Interviewer: The target is the protein component of ribonuclease P from Clostridiaceae.

Target sequence: MKETLRLRDKKVFGRIYKKGSSLANKYLVLFFMKNDLDVNRVGFIASKKVGKSTVRNRARRLMKESFRKFEIQLEKGYDIVIIARKNIVDVSGNDVDKAMKHALKKSKLLK

Starting nanobody, numbered sequentially along the chain: DVQLQASGGGSVQAGGSLRLSCVASQNFPSSAVMGWYRQVPGSQRERVALIENDQTNYAGSVEGRFTISRDNAKNSIYLQMNNLKPEDSAVYYCRAEYLESYWGQGTQVTVSS

Structure prediction before any mutation:
Amino acid sequence: MKETLRLRDKKVFGRIYKKGSSLANKYLVLFFMKNDLDVNRVGFIASKKVGKSTVRNRARRLMKESFRKFEIQLEKGYDIVIIARKNIVDVSGNDVDKAMKHALKKSKLLK
Amino acid sequence: DVQLQASGGGSVQAGGSLRLSCVASQNFPSSAVMGWYRQVPGSQRERVALIENDQTNYAGSVEGRFTISRDNAKNSIYLQMNNLKPEDSAVYYCRAEYLESYWGQGTQVTVSS
């Protein structure tokens, strides 16, 4: 994704958790805060609570694929962390898309 | 205490090339965002190029002409600017961002027709 950078640094995640805003729904938790880079950065997290490594990898892929569908509609200049909840393991990409859109819209990150 | 020293600016005719360098006074992890911004008088600074780990990001106006690179051993980033145009004339600032934001003093690039 040329428009969005990947966040992977645990210290940056920690700052976002501490200082940012959050929103949760059935399948995911979204943390976000303004940056001053004029570009979005996004991280996708699936903890051991979600399952074994194959399950966690699928959860991350579902969230990445869903997020990409909304990327062009996003406000710029945010650090975003999206965390899979356990319930995500039992659903389709369509359900993840609905949850992703809900979280992004409620957080005012769409437009 | 963190200092970023930008250099390599100058005057060049349109179509020419320049290479900017920026040396940081401290190490930054590869996960730090480093990059170049530019500013013309009367405008806000605009993003030119960023690098974070193995990912790069370019403004549309420079994509395909400019290349950012990073040498962590030398605490340095570079901007190779090819096929320069008069609209690329600006003061170029390097930046490092890791939990806090640090800026260099800038280096002037002037492209004449």

Designer: Every structure and outcome here is a computed prediction, with no binding measurement behind it.

Interviewer: What happens with arginine in place of Asn57, in the binder's CDR2?

Designer: Asn57 hydrogen-bonds to the backbone of target Lys2. The modelled interface deteriorates sharply, leaving no reliable pose. A long, positive side chain may fit poorly beside that lysine. The starting design remains the reference, our best so far.

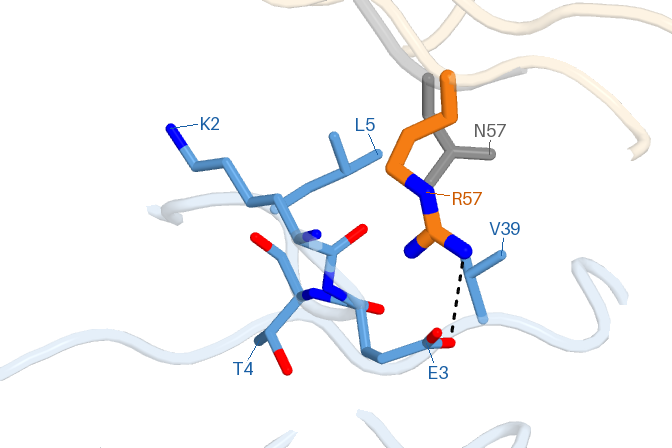
Arginine in place of Asn57 near target Lys2, Glu3 and Val39, with the old side chain gray, the new one orange and target residues blue. The close-ups each come from a single predicted structure, whose polar contacts are dashed; the text counts only contacts that most of the models share.

Interviewer: And asparagine in place of Ser31, in CDR1?

Designer: Ser31 lies against target Asp9 and hydrogen-bonds to it. With this substitution the modelled interface deteriorates badly, and the binder has no dependable placement. The small hydroxyl may reach Asp9 in a way the bulkier amide cannot.

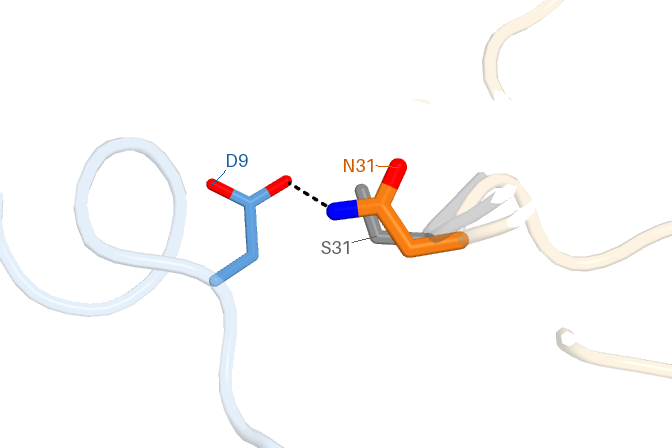
Asparagine in place of Ser31, beside target Asp9.

Interviewer: How about isoleucine in place of Val33, arginine in place of Asn57 and tyrosine in place of Leu99?

Designer: Val33 touches target Leu37 and Arg41, and Asn57 bonds to Lys2. Leu99, in CDR3, meets target Val12 while its backbone bonds to Arg15. The modelled interface deteriorates greatly, with no credible pose. Arg57 does that alone, so we learn little about the other two.

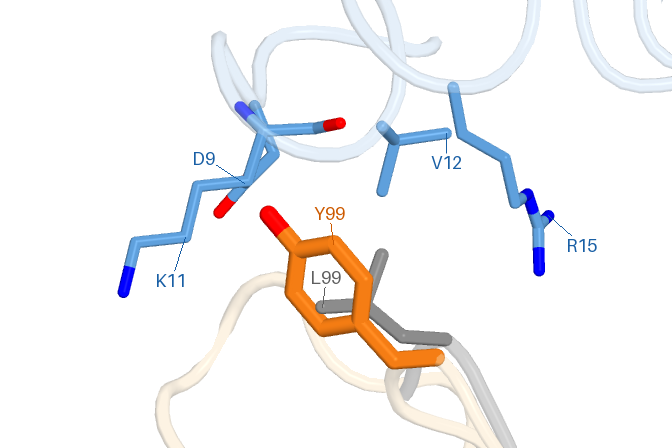
Tyrosine in place of Leu99, laid onto the reference pose near target Lys11, Val12 and Arg15.

Interviewer: What about serine in place of Asn57, tryptophan in place of Arg95 and leucine in place of Tyr98?

Designer: Besides Asn57's bond, this involves two CDR3 contacts: Arg95's salt bridge and backbone hydrogen bond to target Asp36, and Tyr98's hydrogen bond to target Asp9. A large deterioration of the modelled interface follows, and the pose becomes uncertain. Three polar attachments change together, so I cannot single one out.

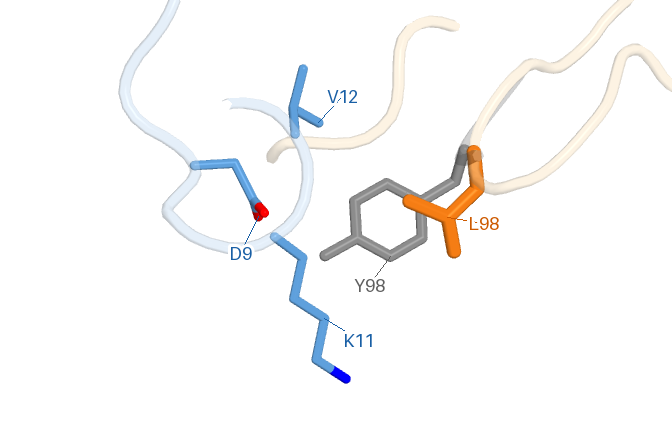
Leucine in place of Tyr98, laid onto the reference pose near target Asp9, Lys11 and Val12.

Interviewer: Suppose we have histidine in place of Leu50, in CDR2?

Designer: Leu50 rests on target Val39. The modelled interface deteriorates severely, and no convincing arrangement emerges. A polar, rigid ring is probably a poor partner for that nonpolar side chain.

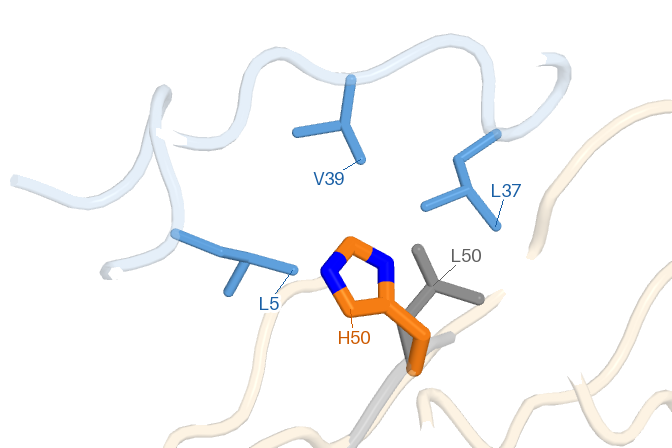
Histidine in place of Leu50, laid onto the reference pose near target Leu5, Leu37 and Val39.

Interviewer: What comes of arginine in place of Glu52, asparagine in place of Arg95 and isoleucine in place of Tyr98?

Designer: Glu52, in CDR2, forms a salt bridge with target Arg41, while the other two hold target Asp36 and Asp9. The modelled interface deteriorates steeply and has no trustworthy pose. Arg52 might repel Arg41, but the changes facing the aspartates could matter as much.

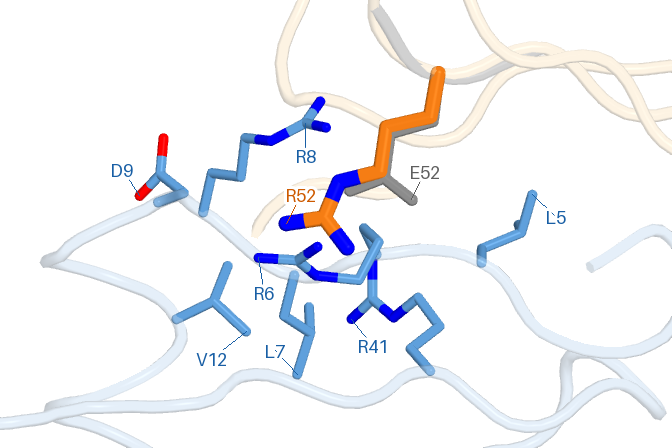
Arginine in place of Glu52, laid onto the reference pose near target Leu5, Leu7 and Arg41.

Interviewer: And phenylalanine in place of Leu99?

Designer: Leu99 has its Val12 contact and backbone bond to Arg15. The modelled interface holds about level. Phe99 spreads across target Lys11, Val12 and Arg15 without that bond, so the wider contact may just offset the loss. Leucine stays.

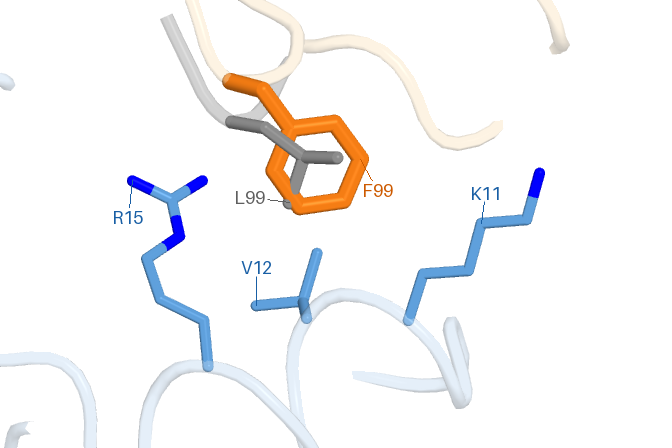
Phenylalanine in place of Leu99, beside target Lys11, Val12 and Arg15.

Interviewer: What of tyrosine in place of Glu52, glutamine in place of Arg95 and phenylalanine in place of Tyr98?

Designer: The originals pair with target Arg41, Asp36 and Asp9, respectively. The modelled interface is essentially unchanged. Tyr52 meets target Leu5, Gln95 keeps the bond to Asp36's backbone, and Phe98 covers Asp9, Lys11 and Val12. Binder Ser101 also gains a hydrogen bond to Asp36. New contacts seem to compensate for the lost salt bridges, but the reference stands.

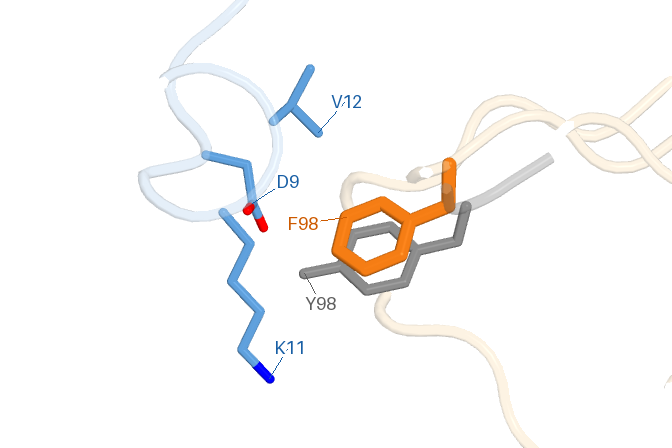
Phenylalanine in place of Tyr98, beside target Asp9, Lys11 and Val12.

Interviewer: How does histidine in place of Ser101, in CDR3, fare?

Designer: In the reference, Ser101 only grazes target Asp36. The modelled interface deteriorates, and the placement is unreliable. So faint a contact does not explain that, though a ring might crowd the loop.

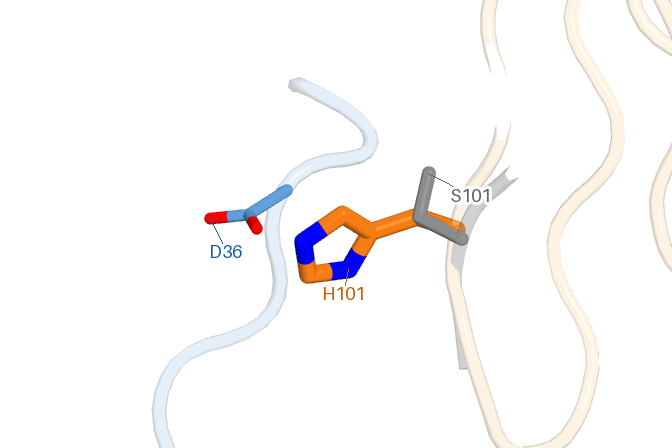
Histidine in place of Ser101, near target Asp36.

Interviewer: And valine in place of Tyr98, phenylalanine in place of Leu99 and isoleucine in place of Ser101?

Designer: These CDR3 residues face target Asp9, Val12 and Arg15, and Asp36, in that order. Here the modelled interface deteriorates heavily, without a settled pose. Phe99 is tolerated alone, so suspicion falls on the other two or on the combination.

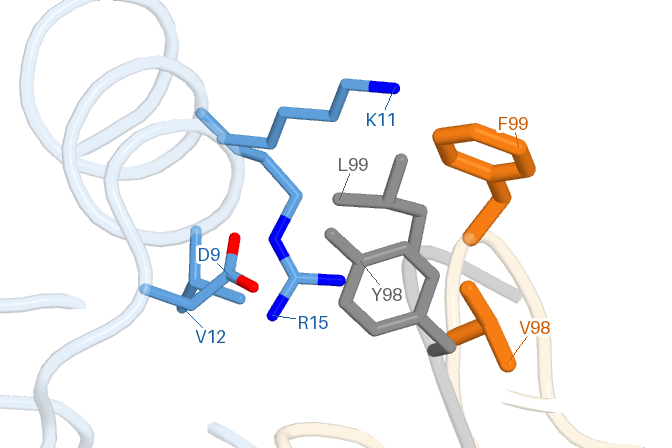
Valine in place of Tyr98 and phenylalanine in place of Leu99, laid onto the reference pose near target Asp9, Val12 and Arg15.

Interviewer: What happens with tyrosine in place of Glu97, also in CDR3?

Designer: Glu97 leans on target Leu37. The modelled interface improves greatly. Tyr97 lies against target Asp36, Leu37 and Arg41 and hydrogen-bonds to Asp36's backbone. The binder's framework Arg47 also reaches target Asp38 and is no longer close to the like-charged Lys76. Tyrosine probably suits this loop by offering both a broad ring and a hydrogen-bond donor. This variant becomes the reference.

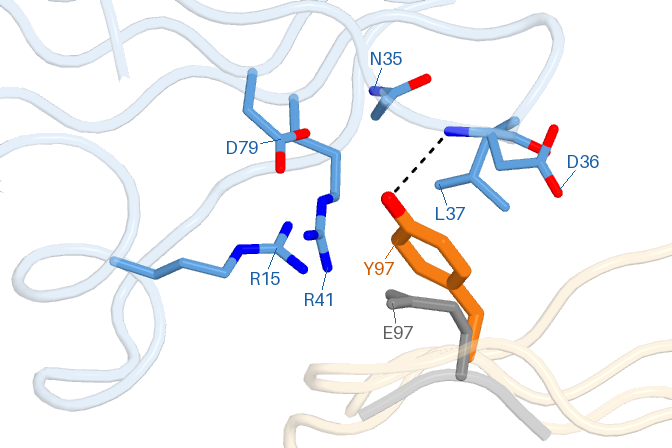
Tyrosine in place of Glu97, beside target Asp36, Leu37 and Arg41.

Interviewer: Then isoleucine in place of Tyr97?

Designer: Tyr97 has that backbone bond and its spread over Asp36, Leu37 and Arg41. The modelled interface deteriorates. Ile97 touches only Leu37, and binder Leu99 loses its bond to target Arg15. Nonpolar character alone appears insufficient, so tyrosine stays.

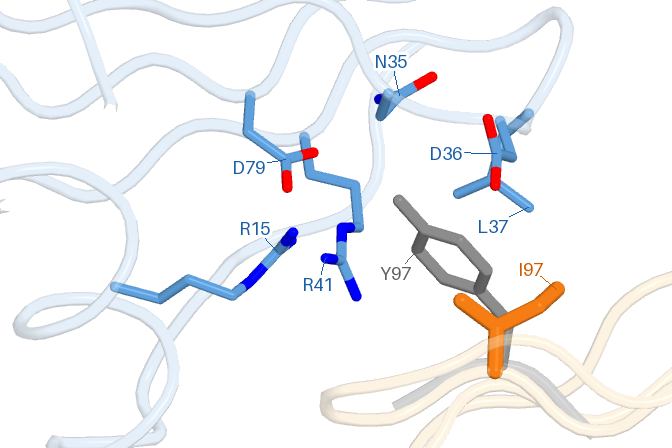
Isoleucine in place of Tyr97, near target Asp36, Leu37 and Arg41.

Interviewer: What about threonine in place of Val33, glutamate in place of Leu50 and leucine in place of Tyr97?

Designer: Together the originals cover target Asp36, Leu37, Val39 and Arg41. The modelled interface deteriorates drastically, and no pose is dependable. Two nonpolar contacts turn polar and the tyrosine hydroxyl disappears, any of which could contribute.

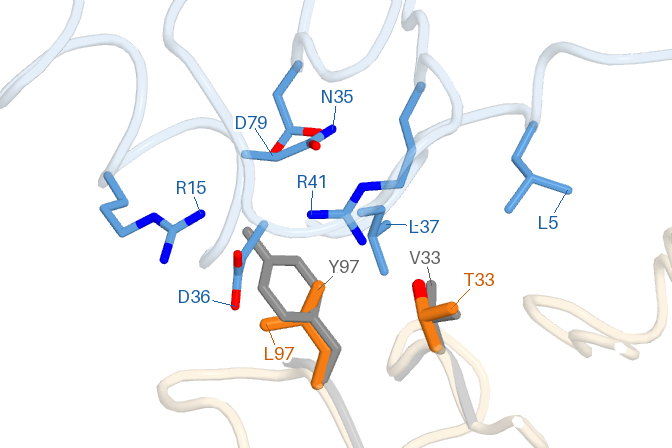
Leucine in place of Tyr97 and threonine in place of Val33, laid onto the reference pose near target Asp36, Leu37 and Arg41.

Interviewer: And phenylalanine in place of Asn57?

Designer: In the current reference, Asn57 just brushes target Lys2, Glu3, Leu5 and Val39. The modelled interface deteriorates, although Phe57 settles against Glu3 and Val39 and binder Val33 gains Leu5. Those contacts do not account for the result. Given arginine's effect earlier, bulk may be unwelcome here.

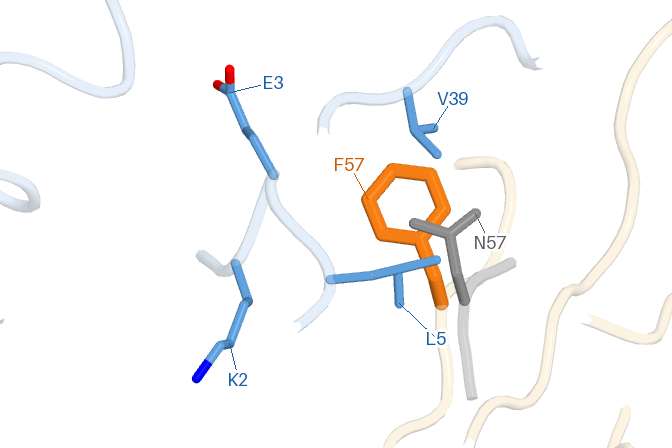
Phenylalanine in place of Asn57, near target Lys2, Glu3, Leu5 and Val39.

Interviewer: What does tryptophan in place of Arg95 do by itself?

Designer: Arg95 holds target Asp36 through a salt bridge and a bond to its backbone. The modelled interface deteriorates sharply, with no reliable placement. Since glutamine is tolerated in an earlier combination, the need may be for a slender, flexible hydrogen-bond donor more than for charge.

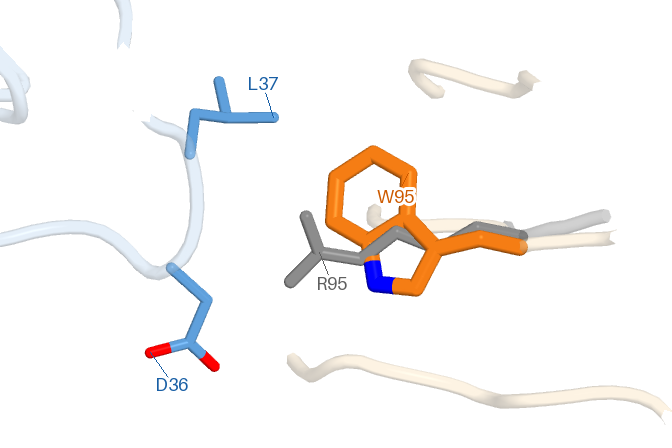
Tryptophan in place of Arg95, near target Asp36 and Leu37.

Interviewer: How about arginine in place of Ser31, glutamine in place of Val33 and lysine in place of Tyr98?

Designer: Ser31 and Tyr98 both bond to target Asp9, with Tyr98 now touching Val12 too, and Val33 meets Leu37 and Arg41. Overall, the modelled interface deteriorates. Arg31 merely skims target Arg8, and Gln33 keeps only Leu37. Lys98 forms a salt bridge with Asp9 but sits near target Lys11. Repulsion and lost contacts may outweigh that bridge, though the substitutions cannot be separated.

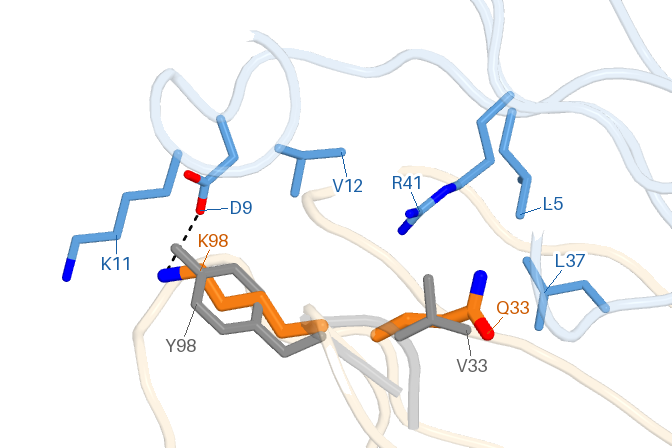
Lysine in place of Tyr98 and glutamine in place of Val33, near target Asp9, Lys11, Leu37 and Arg41.

Interviewer: And proline in place of Ser30, methionine in place of Glu52 and glycine in place of Asn53?

Designer: Only Glu52 has a steady contact, its salt bridge with target Arg41. The modelled interface improves. Met52 lies against target Leu5 and Leu7, a natural match for its flexible, nonpolar chain. Pro30 and Gly53 make no lasting contact but could reshape CDR1 and CDR2, so the credit belongs to the set. All three carry forward into the new reference.

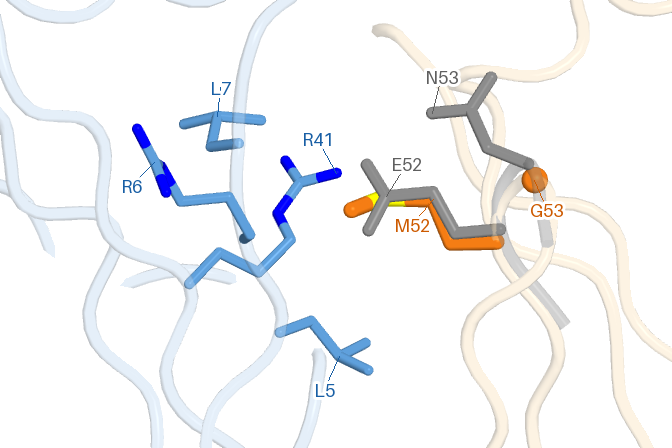
Methionine in place of Glu52 and glycine in place of Asn53, near target Leu5, Leu7 and Arg41.

Interviewer: What about serine in place of Leu99?

Designer: Leu99 now contributes its backbone bond to target Arg15. There is little change in the modelled interface. Ser99 hardly reaches Arg15, and binder Arg95 and Tyr98 sit less snugly against their aspartates. With phenylalanine also neutral earlier, this position seems permissive. The reference keeps leucine.

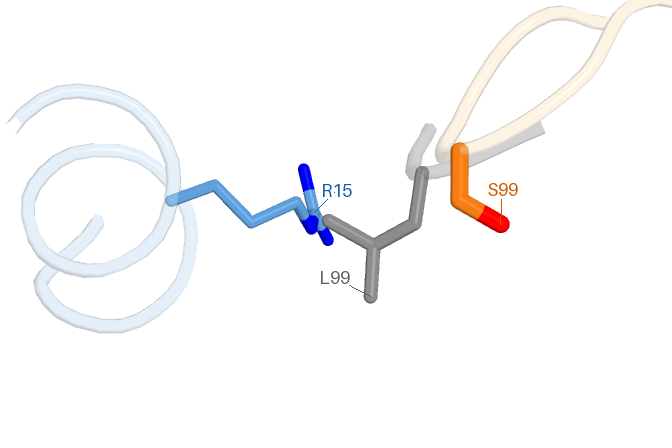
Serine in place of Leu99, near target Arg15.

Interviewer: And leucine in place of Met52?

Designer: Met52 touches target Leu5 and Leu7. The modelled interface stays about the same. Leu52 keeps only Leu5, while binder Tyr97 picks up contact with target Arg41 and Leu99 with Lys11. Either nonpolar chain seems adequate, and methionine remains.

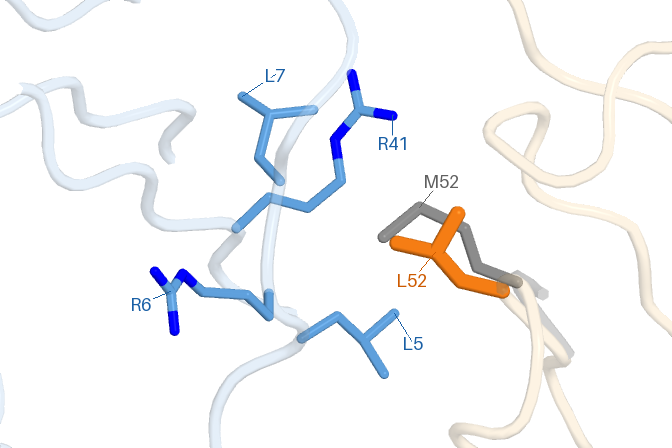
Leucine in place of Met52, near target Leu5, Leu7 and Arg41.

Interviewer: Which design is best overall?

Designer: The one with proline in place of Ser30, methionine in place of Glu52, glycine in place of Asn53 and tyrosine in place of Glu97. Its modelled interface improves greatly on the start and is predicted with confidence.

Final sequence: DVQLQASGGGSVQAGGSLRLSCVASQNFPPSAVMGWYRQVPGSQRERVALIMGDQTNYAGSVEGRFTISRDNAKNSIYLQMNNLKPEDSAVYYCRAYYLESYWGQGTQVTVSS

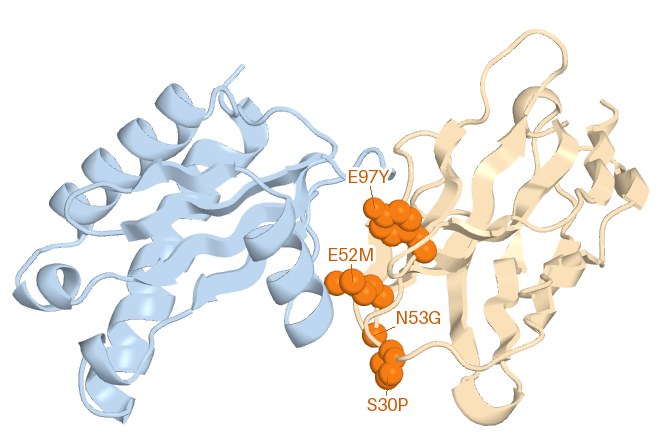
The whole final complex, with the target pale blue, the binder pale orange and side chains that differ from the start as orange spheres.

Interviewer: What does this target want from a binder?

Designer: The predictions favor a firm hold on the target's loop from Asp36 to Val39. Tyrosine at binder position 97, the clearest single gain, covers Leu37 and bonds to Asp36's backbone, alongside a slender donor such as Arg95. Nonpolar Val33 and Leu50 meet Leu37 and Val39, and framework Arg47 forms a salt bridge with Asp38.

Nearer the target's N-terminus, they favor methionine or leucine at binder position 52 against Leu5, with Gln55 bonding to Arg6's backbone. Target Asp9 is best served by a small serine at 31 and an aromatic ring at 98, while position 99 has some latitude.

The predictions argue against bulky replacements at binder positions 31, 57 and 101, histidine at 50, tryptophan at 95, and trading the tyrosine at 97 for an aliphatic side chain.